Q: A lone tryptophan sits in a loop at this site, among aromatic and aliphatic side chains. It belongs to the target, a response regulator receiver domain-containing protein from Nitrosomonas, paired here with a 63-residue minibinder.

Target: MTARIAHVDDDSDIREAVEQILRKNGYEVQSYVSMQDFIDSLQNDANRPDLAILDVMVESMDAGLTAYAQIHKRYPQIQTIFLTSLGDMIRPYFEDGSHEWVCIMEKPVEPVSLLATINDRLKRREK

Starting binder: MPPRRFSRGDRRREREREIRDLESIIRFLDIFMRKFPYSEREKRRFRRAMRHLRREIRELRRQ

In silico complex, binder last:
């Protein structure tokens, strides 16, 4: 059974690079230019991913996180990785066990670290 | 001779970036605290963290 990954990033070069890495490693991936496009796609259950990788830009952080809250409220089972330029500074505030639905990584992300994190998050879903 | 590593303008701009980064972290924590179903104990931890970050910002502004 192949895990399905949604990836949201407005940079086409980053979308292509992430798609290539994920597909090479056996994942099905659907990329979206914006959170709104991702939210709209979820009206069709066939588009629901097992995990979402969300690029959160500092300058649009409020909109991105607010959109994520909508998705989390409706689809709490979707595992989520936030990519942000402040990830290392933010992550310690979410490392205790009370924040199991939140995973934060700092950009730029090493492919090996991203793949390991995806695998770990998908294992949590299987419980 | 290589240029000097730090000028007063460079130090000021670096401090301003640090302050902006800390403010962004506070916004991140605040949005999570307000929009997600955290307990009151968890919200107190977020508020304590934000208070600490605000103190750091005040310290940087005094420099």
């Amino acid at each position: 059974m192949t895990a399905r990954i949604a990836h949201v990033d407005d940079d086409s070069d980053i979308r292509e690079a992430v798609e290539q890495i994920l597909r090479k490693n056996g994942y099905e991936v659907q990329s979206y230019v914006s959170m709104q496009d991702f939210i709209d796609s979820l009206q069709n259950d066939a588009n629901r991913p097992d995990l979402a990788i969300l690029d959160v830009m500092v300058e649009s952080m409020d909109a991105g996180l607010t959109a994520y809250a909508q998705i989390h409220k409706r689809y709490p089972q979707i595992q989520t990785i936030f990519l942000t330029s402040l990830g290392d500074m933010i992550r310690p505030y979410f490392e205790d066990g009370s924040h199991e639905w939140v995973c934060i990584m700092e950009k730029p992300v090493e492919p090996v670290s991203l793949l390991a994190t995806i695998n770990d998050r998908l294992k949590r879903r299987e419980k | 001779m290589p240029p000097r590593r730090f000028s007063r303008g460079d130090r000021r701009r670096e401090r301003e970036r640090e302050i902006r980064d800390l403010e962004s972290i506070i916004r991140f924590l605040d949005i999570f605290m307000r929009k997600f179903p955290y307990s009151e104990r968890e919200k107190r931890r977020f508020r304590r963290a934000m208070r600490h970050l605000r103190r750091e910002i005040r310290e940087l502004r005094r420099q």

What kind of evidence is there?

A: All structures and effects on binding are model predictions, with no assay behind them. Each mutant alters the binder and is compared with the baseline, the best design so far.

Q: Will p.Asp21Tyr let the binder engage the target more strongly?

A: No, far less strongly, by prediction. Asp21, in the first helix, rests against target Leu86. The mutant has no reliable placement, so crowding by the larger ring is only a guess.

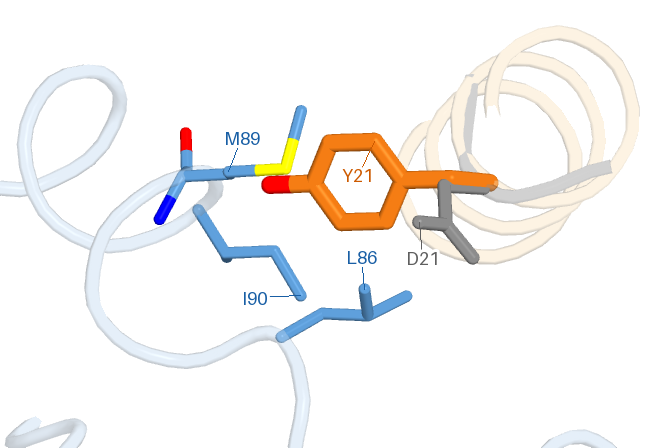
Mutation p.Asp21Tyr near target Leu86, Met89 and Ile90, with the old side chain gray, the new orange and target residues blue. Dashes in these pictures mark polar contacts in a single prediction; the text counts only contacts that most of the models share.

Q: Is binding diminished with p.Phe36Glu and p.Ala49Leu?

A: Yes, greatly, the model predicts. Phe36, in the binder's loop, lies against target Tyr68, Ala69 and His72, while Ala49, in the second helix, meets target Tyr93. No convincing complex emerges. Either charge replacing a ring or bulk replacing a methyl could be responsible.

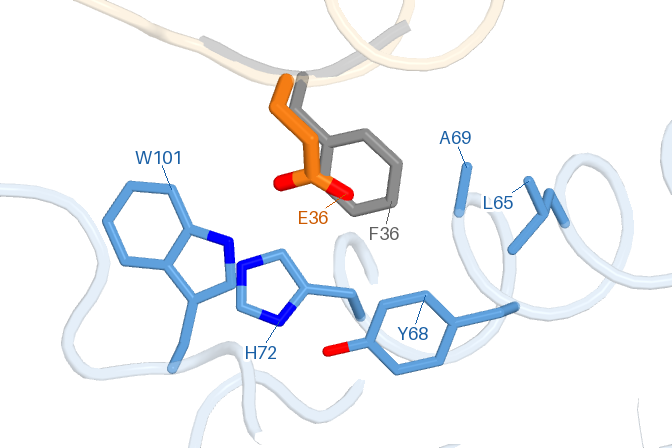
Mutation p.Phe36Glu beside target Tyr68, Ala69 and His72.

Q: Which binds more tightly, the p.Ile25Ala mutant or the baseline?

A: The mutant is predicted to, and becomes the baseline. In the first helix, Ile25 touches target Met89 and Ile90; alanine keeps only Met89. However, binder Asp21 and Leu22 now reach Met89, and binder Ser24 reaches target Leu86. A smaller side chain may let the helix settle closer.

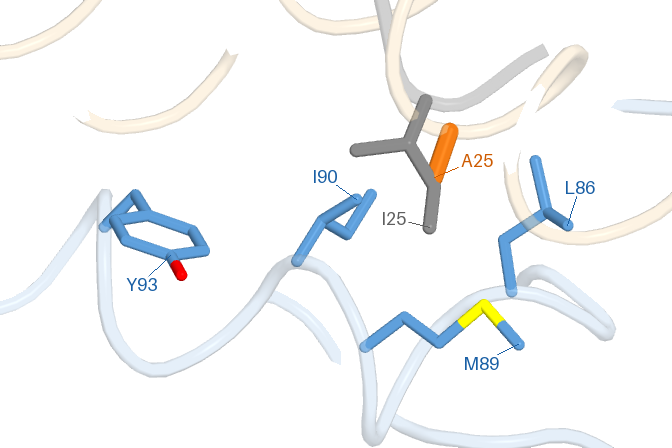
Mutation p.Ile25Ala beside target Met89 and Ile90.

Q: What is the expected outcome of p.Phe28Tyr with p.Leu29Met?

A: Probably much weaker binding. From the first helix, Phe28 fills a hydrophobic pocket of target Val56, Met61, Leu65, Ile90, Phe94 and Ile104, while Leu29 covers target Ile90, Tyr93 and Phe94. The mutant's position is uncertain. Burying a hydroxyl could be costly, though the methionine may contribute.

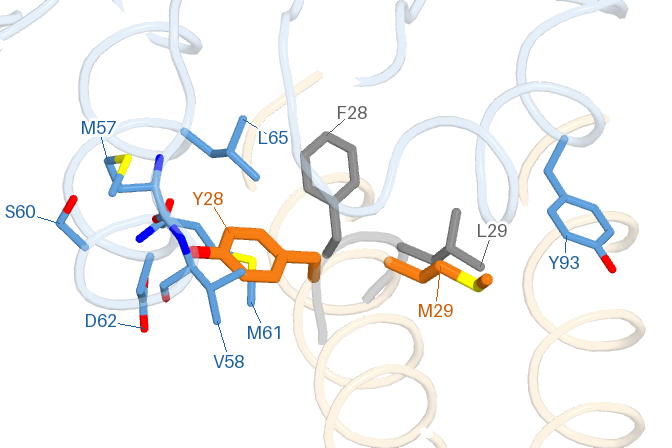
Mutations p.Phe28Tyr and p.Leu29Met near target Met61, Leu65 and Tyr93.

Q: Is p.Arg27Lys with p.Ile31Val deleterious to binding?

A: Yes, severely, in the model. At these first-helix positions, lysine preserves arginine's salt bridge to target Asp62 and its contact with target Met61. Valine keeps Asp62 and target Leu65 but loses Met61, and binder Leu29 leaves target Ile90. Looser packing may matter, but such modest changes hardly explain so large a drop.

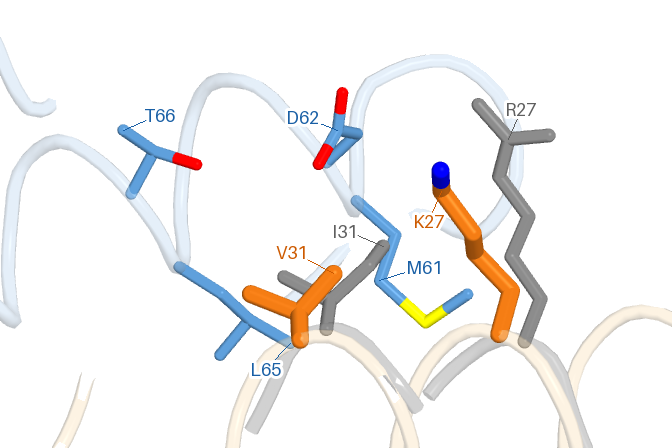
Mutations p.Arg27Lys and p.Ile31Val beside target Met61, Asp62 and Leu65.

Q: Assess whether p.Lys35Leu damages binding.

A: It does; predicted binding suffers. Lys35, ending the first helix, touches target Thr66, and leucine adds target Leu65 and Ala69. Yet binder Phe32 loses target Trp101, and binder Pro37 loses target His72. The local gain seems to cost packing nearby.

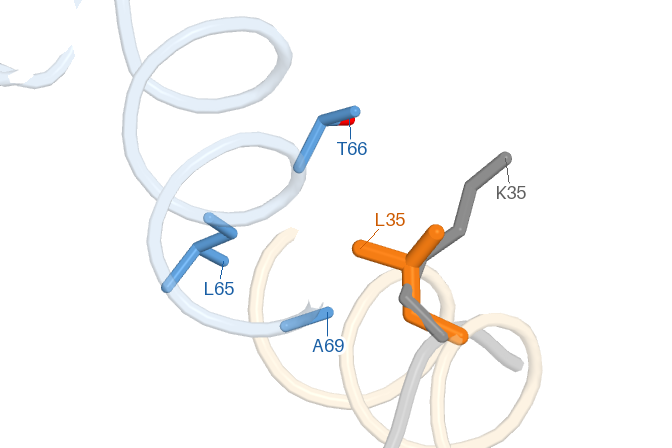
Mutation p.Lys35Leu beside target Leu65, Thr66 and Ala69.

Q: Will p.Ala25Trp with p.Phe32Ile strengthen engagement?

A: No, it should weaken sharply. Ala25 touches target Met89, and Phe32, further along the helix, nestles among target Leu65, Phe82, Phe94 and Trp101. The model cannot place the mutant with confidence. Tryptophan may be too large, or branched isoleucine may fit the aromatic cluster poorly.

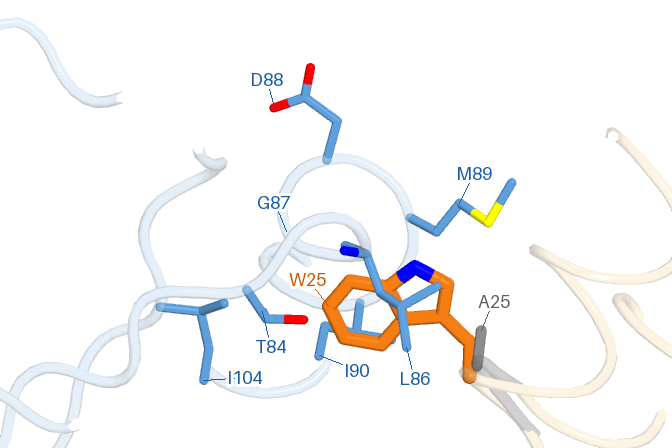
Mutation p.Ala25Trp near target Leu86, Met89 and Ile90.

Q: Is binding diminished with p.Ala25Phe and p.Phe32Met?

A: Yes, a steep fall is predicted, with no dependable pose. Methionine keeps position 32 hydrophobic, while phenylalanine puts a ring where a methyl meets target Met89. Crowding there would fit the earlier gain from alanine, but this pair cannot separate the effects.

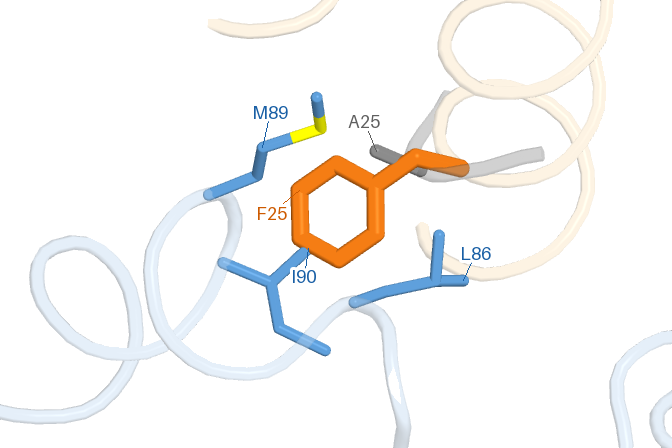
Mutation p.Ala25Phe near target Leu86, Met89 and Ile90.

Q: Which binds more tightly, the baseline or a mutant with p.Ala25Glu and p.Glu42Ala?

A: The baseline, by a wide computed margin. Glu42, in the second helix, only grazes target Ser98. The mutant has no settled arrangement, and a carboxylate beside hydrophobic target Met89 seems the likelier, though unproven, cause.

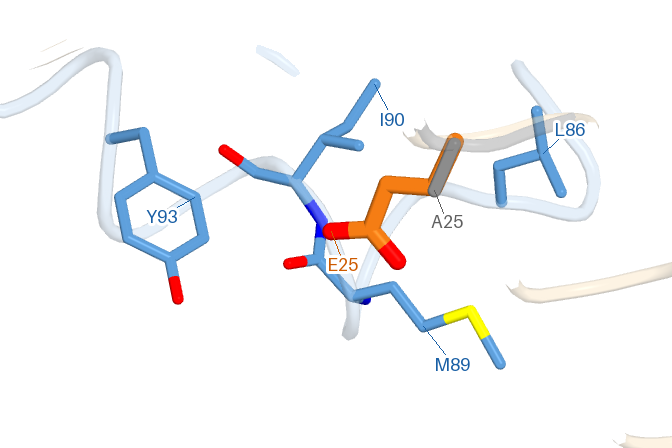
Mutation p.Ala25Glu near target Met89, Ile90 and Tyr93.

Q: What is the expected outcome of p.Phe28Gln with p.Ile31Leu?

A: Probably a major loss of binding, and no trustworthy complex appears. Glutamine brings a polar amide to Phe28's oily pocket, while leucine reshapes the side chain lying against target Met61, Asp62 and Leu65. The amide is the more obvious suspect.

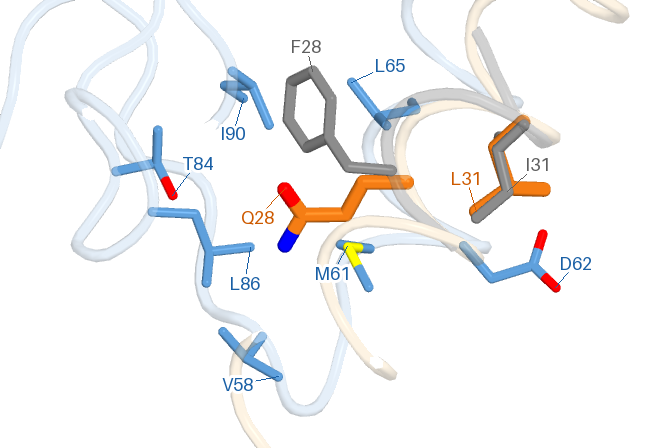
Mutations p.Phe28Gln and p.Ile31Leu near target Met61, Leu65 and Ile90.

Q: Is p.Ser24Glu with p.Phe46Tyr deleterious?

A: Yes, strongly so in the prediction. Ser24, in the first helix, touches target Val58 and Leu86; Phe46, in the second, leans on target Phe94. Both mutations add polarity beside nonpolar residues, which may explain why the mutant finds no clear seat.

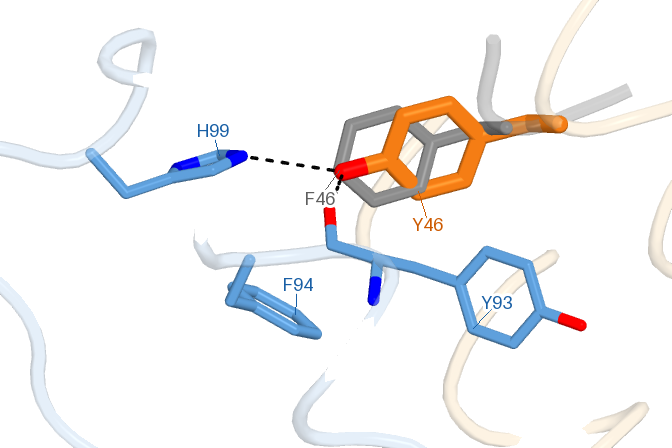
Mutation p.Phe46Tyr beside target Tyr93, Phe94 and His99.

Q: Assess whether p.Phe32Gln damages binding.

A: It does; modelled binding suffers badly, and the pose becomes unreliable. This single change offers an amide to target Leu65, Phe82, Phe94 and Trp101 in place of a ring, suggesting that they need a hydrophobic partner.

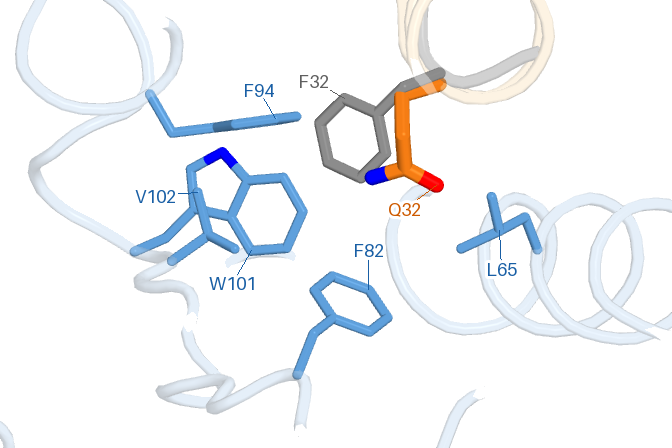
Mutation p.Phe32Gln among target Leu65, Phe82, Phe94 and Trp101.

Q: Will p.Phe28Val let the binder engage more strongly?

A: No, less strongly, the model says. Valine holds on to target Met61 and Leu65 but no longer reaches Val56, Ile90, Phe94 or Ile104. It has suitable chemistry but apparently leaves much of the pocket empty.

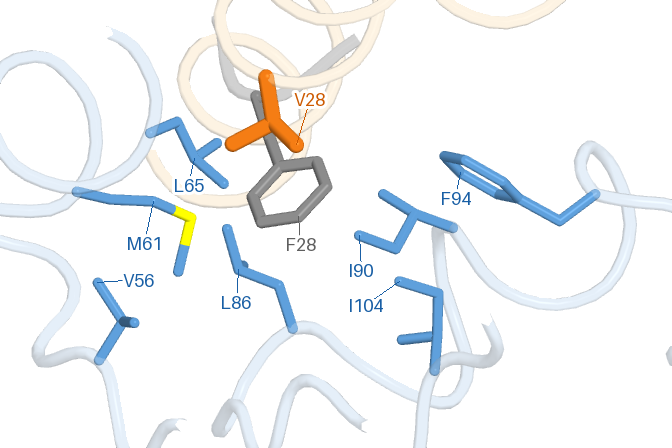
Mutation p.Phe28Val with target Met61, Leu65, Phe94 and Ile104.

Q: Is binding diminished with p.Phe28Tyr and p.Leu53Tyr?

A: Yes, markedly, by prediction, and the placement is doubtful. Leu53, in the second helix, merely brushes target Tyr93. Tyr28 has now fared poorly with different partners, which suggests, without proving, that the pocket resists a hydroxyl.

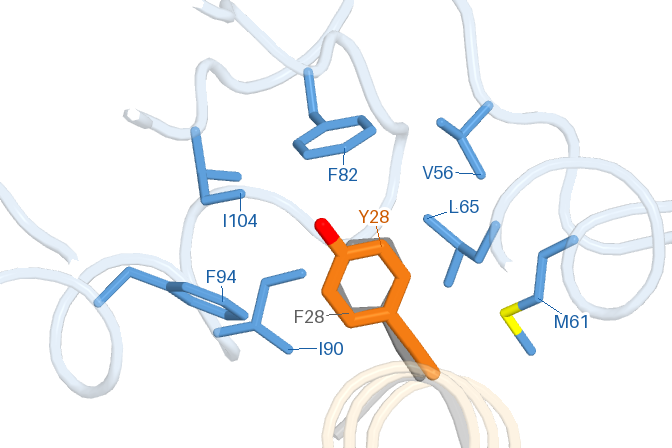
Mutation p.Phe28Tyr among target Val56, Met61, Phe94 and Ile104.

Q: Which binds more tightly, the baseline or a mutant with p.Arg45Asn and p.Ala49Gly?

A: The mutant, as modelled, so both mutations join the baseline. In the second helix, Arg45 forms a salt bridge with target Asp96, and Ala49 rests on target Tyr93. The bridge disappears, and both new residues only skim Tyr93. These contacts do not explain the gain.

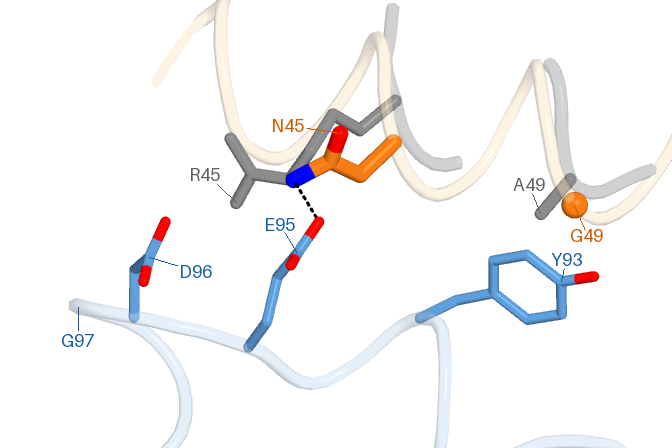
Mutations p.Arg45Asn and p.Ala49Gly near target Tyr93 and Asp96.

Q: What is the expected outcome of p.Ser24Ala with p.Phe32Met?

A: Probably improved binding, and both are carried forward. Ala24 keeps serine's contact with target Leu86, and Met32 keeps the ring's contacts with target Leu65, Phe82, Phe94 and Trp101. Binder Phe28 regains target Val56, which it had lost in the preceding baseline. Shedding a hydroxyl or adding flexibility might help. Methionine being acceptable here also points to Phe25 as the trouble in their earlier pairing.

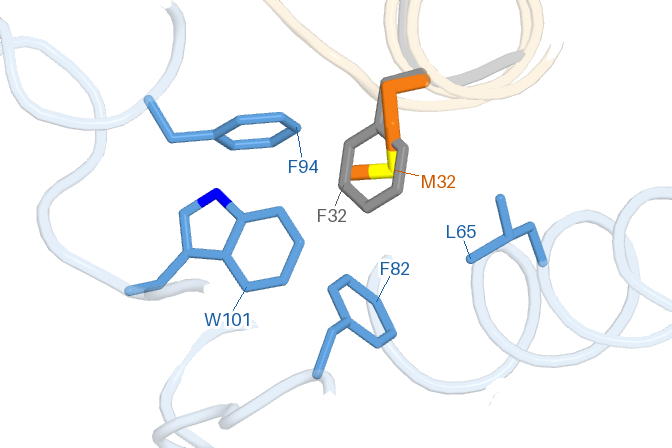
Mutation p.Phe32Met among target Leu65, Phe82, Phe94 and Trp101.

Q: Is p.Leu29Phe with p.Phe36Met deleterious?

A: Yes, the predicted loss is large. Met36 retains target Tyr68, Ala69, His72 and Trp101, but Phe29 loses target Phe94. Despite new contacts elsewhere, binder Phe28 loses target Val56 and binder Met32 loses Trp101, hinting that the core sits less snugly.

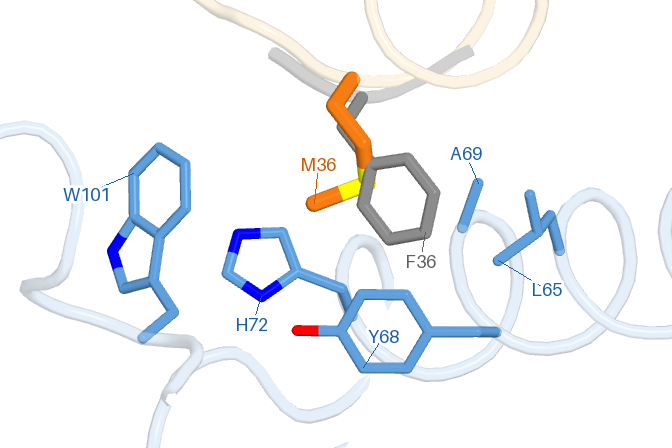
Mutation p.Phe36Met beside target Tyr68, Ala69, His72 and Trp101.

Q: Assess whether p.Leu22Ala with p.Leu29Phe damages binding.

A: It does; computed binding declines. Ala22, in the first helix, scarcely reaches target Met89, which leucine packs against. Phe29 keeps target Ile90, Tyr93 and Phe94, and binder Asp21 and Phe46 gain contacts, but binder Phe28 again loses target Val56. That loss accompanies both Phe29 mutants, so the ring may displace its neighbor.

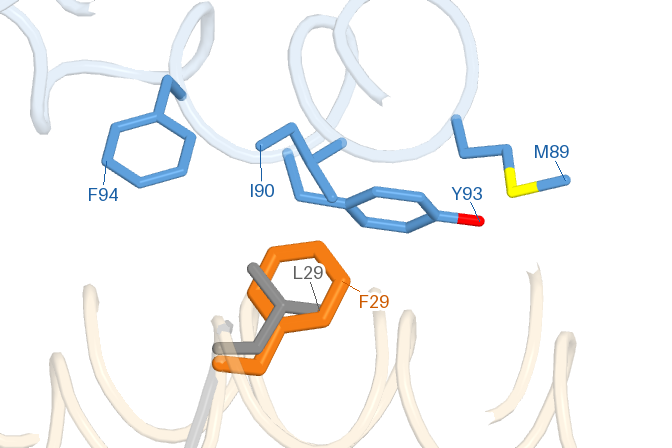
Mutation p.Leu29Phe beside target Ile90, Tyr93 and Phe94.

Q: Will p.Phe36Tyr with p.Phe46Trp strengthen engagement?

A: No, far weaker binding is predicted, without a credible pose. Phe36 lies against target Tyr68, Ala69, His72 and Trp101, and Phe46 against target Phe94 and His99. Both replacements are larger and more polar, and either might disturb a close fit.

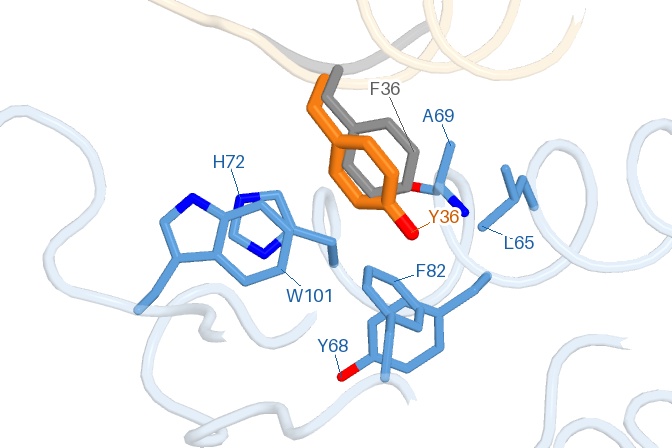
Mutation p.Phe36Tyr near target Tyr68, His72 and Trp101.

Q: Which design comes out best overall?

A: The one carrying p.Ser24Ala, p.Ile25Ala, p.Phe32Met, p.Arg45Asn and p.Ala49Gly. It is predicted to bind far better than the start, with a confidently modelled interface in which binder Asn45 hydrogen-bonds to the backbone of target Tyr93.

Final binder: MPPRRFSRGDRRREREREIRDLEAAIRFLDIMMRKFPYSEREKRNFRRGMRHLRREIRELRRQ

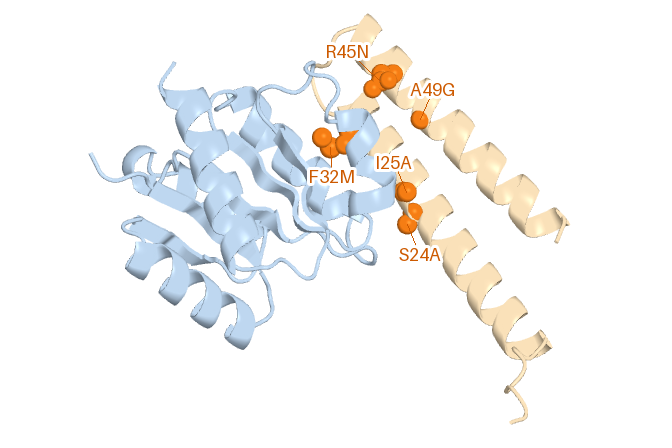
The final complex, with the target pale blue, the binder pale orange and side chains that differ from the start as orange spheres.

Q: What does this target want from a binder?

A: The predictions favor a hydrophobic face on the first helix. Binder Phe28 anchors it in the pocket around target Met61, Leu65, Ile90 and Phe94. Position 32 needs a sizeable nonpolar side chain, methionine or phenylalanine, against target Phe82 and Trp101. Leu29 and Ile31 flank these, with Phe36 and Phe46 extending the packing.

Small residues are favored at 24 and 25, beside target Leu86 and Met89, as is the pairing of Asn45 and Gly49 near target Tyr93. The salt bridge to target Asp96 appears dispensable.

The predictions argue against valine at 28, glutamine at 32, tyrosine at 21 and leucine at 35. Less certainly, since the evidence comes from paired mutations, they discourage polar groups at 28, bulk or charge at 25, a ring at 29, and replacing Phe36 or Phe46.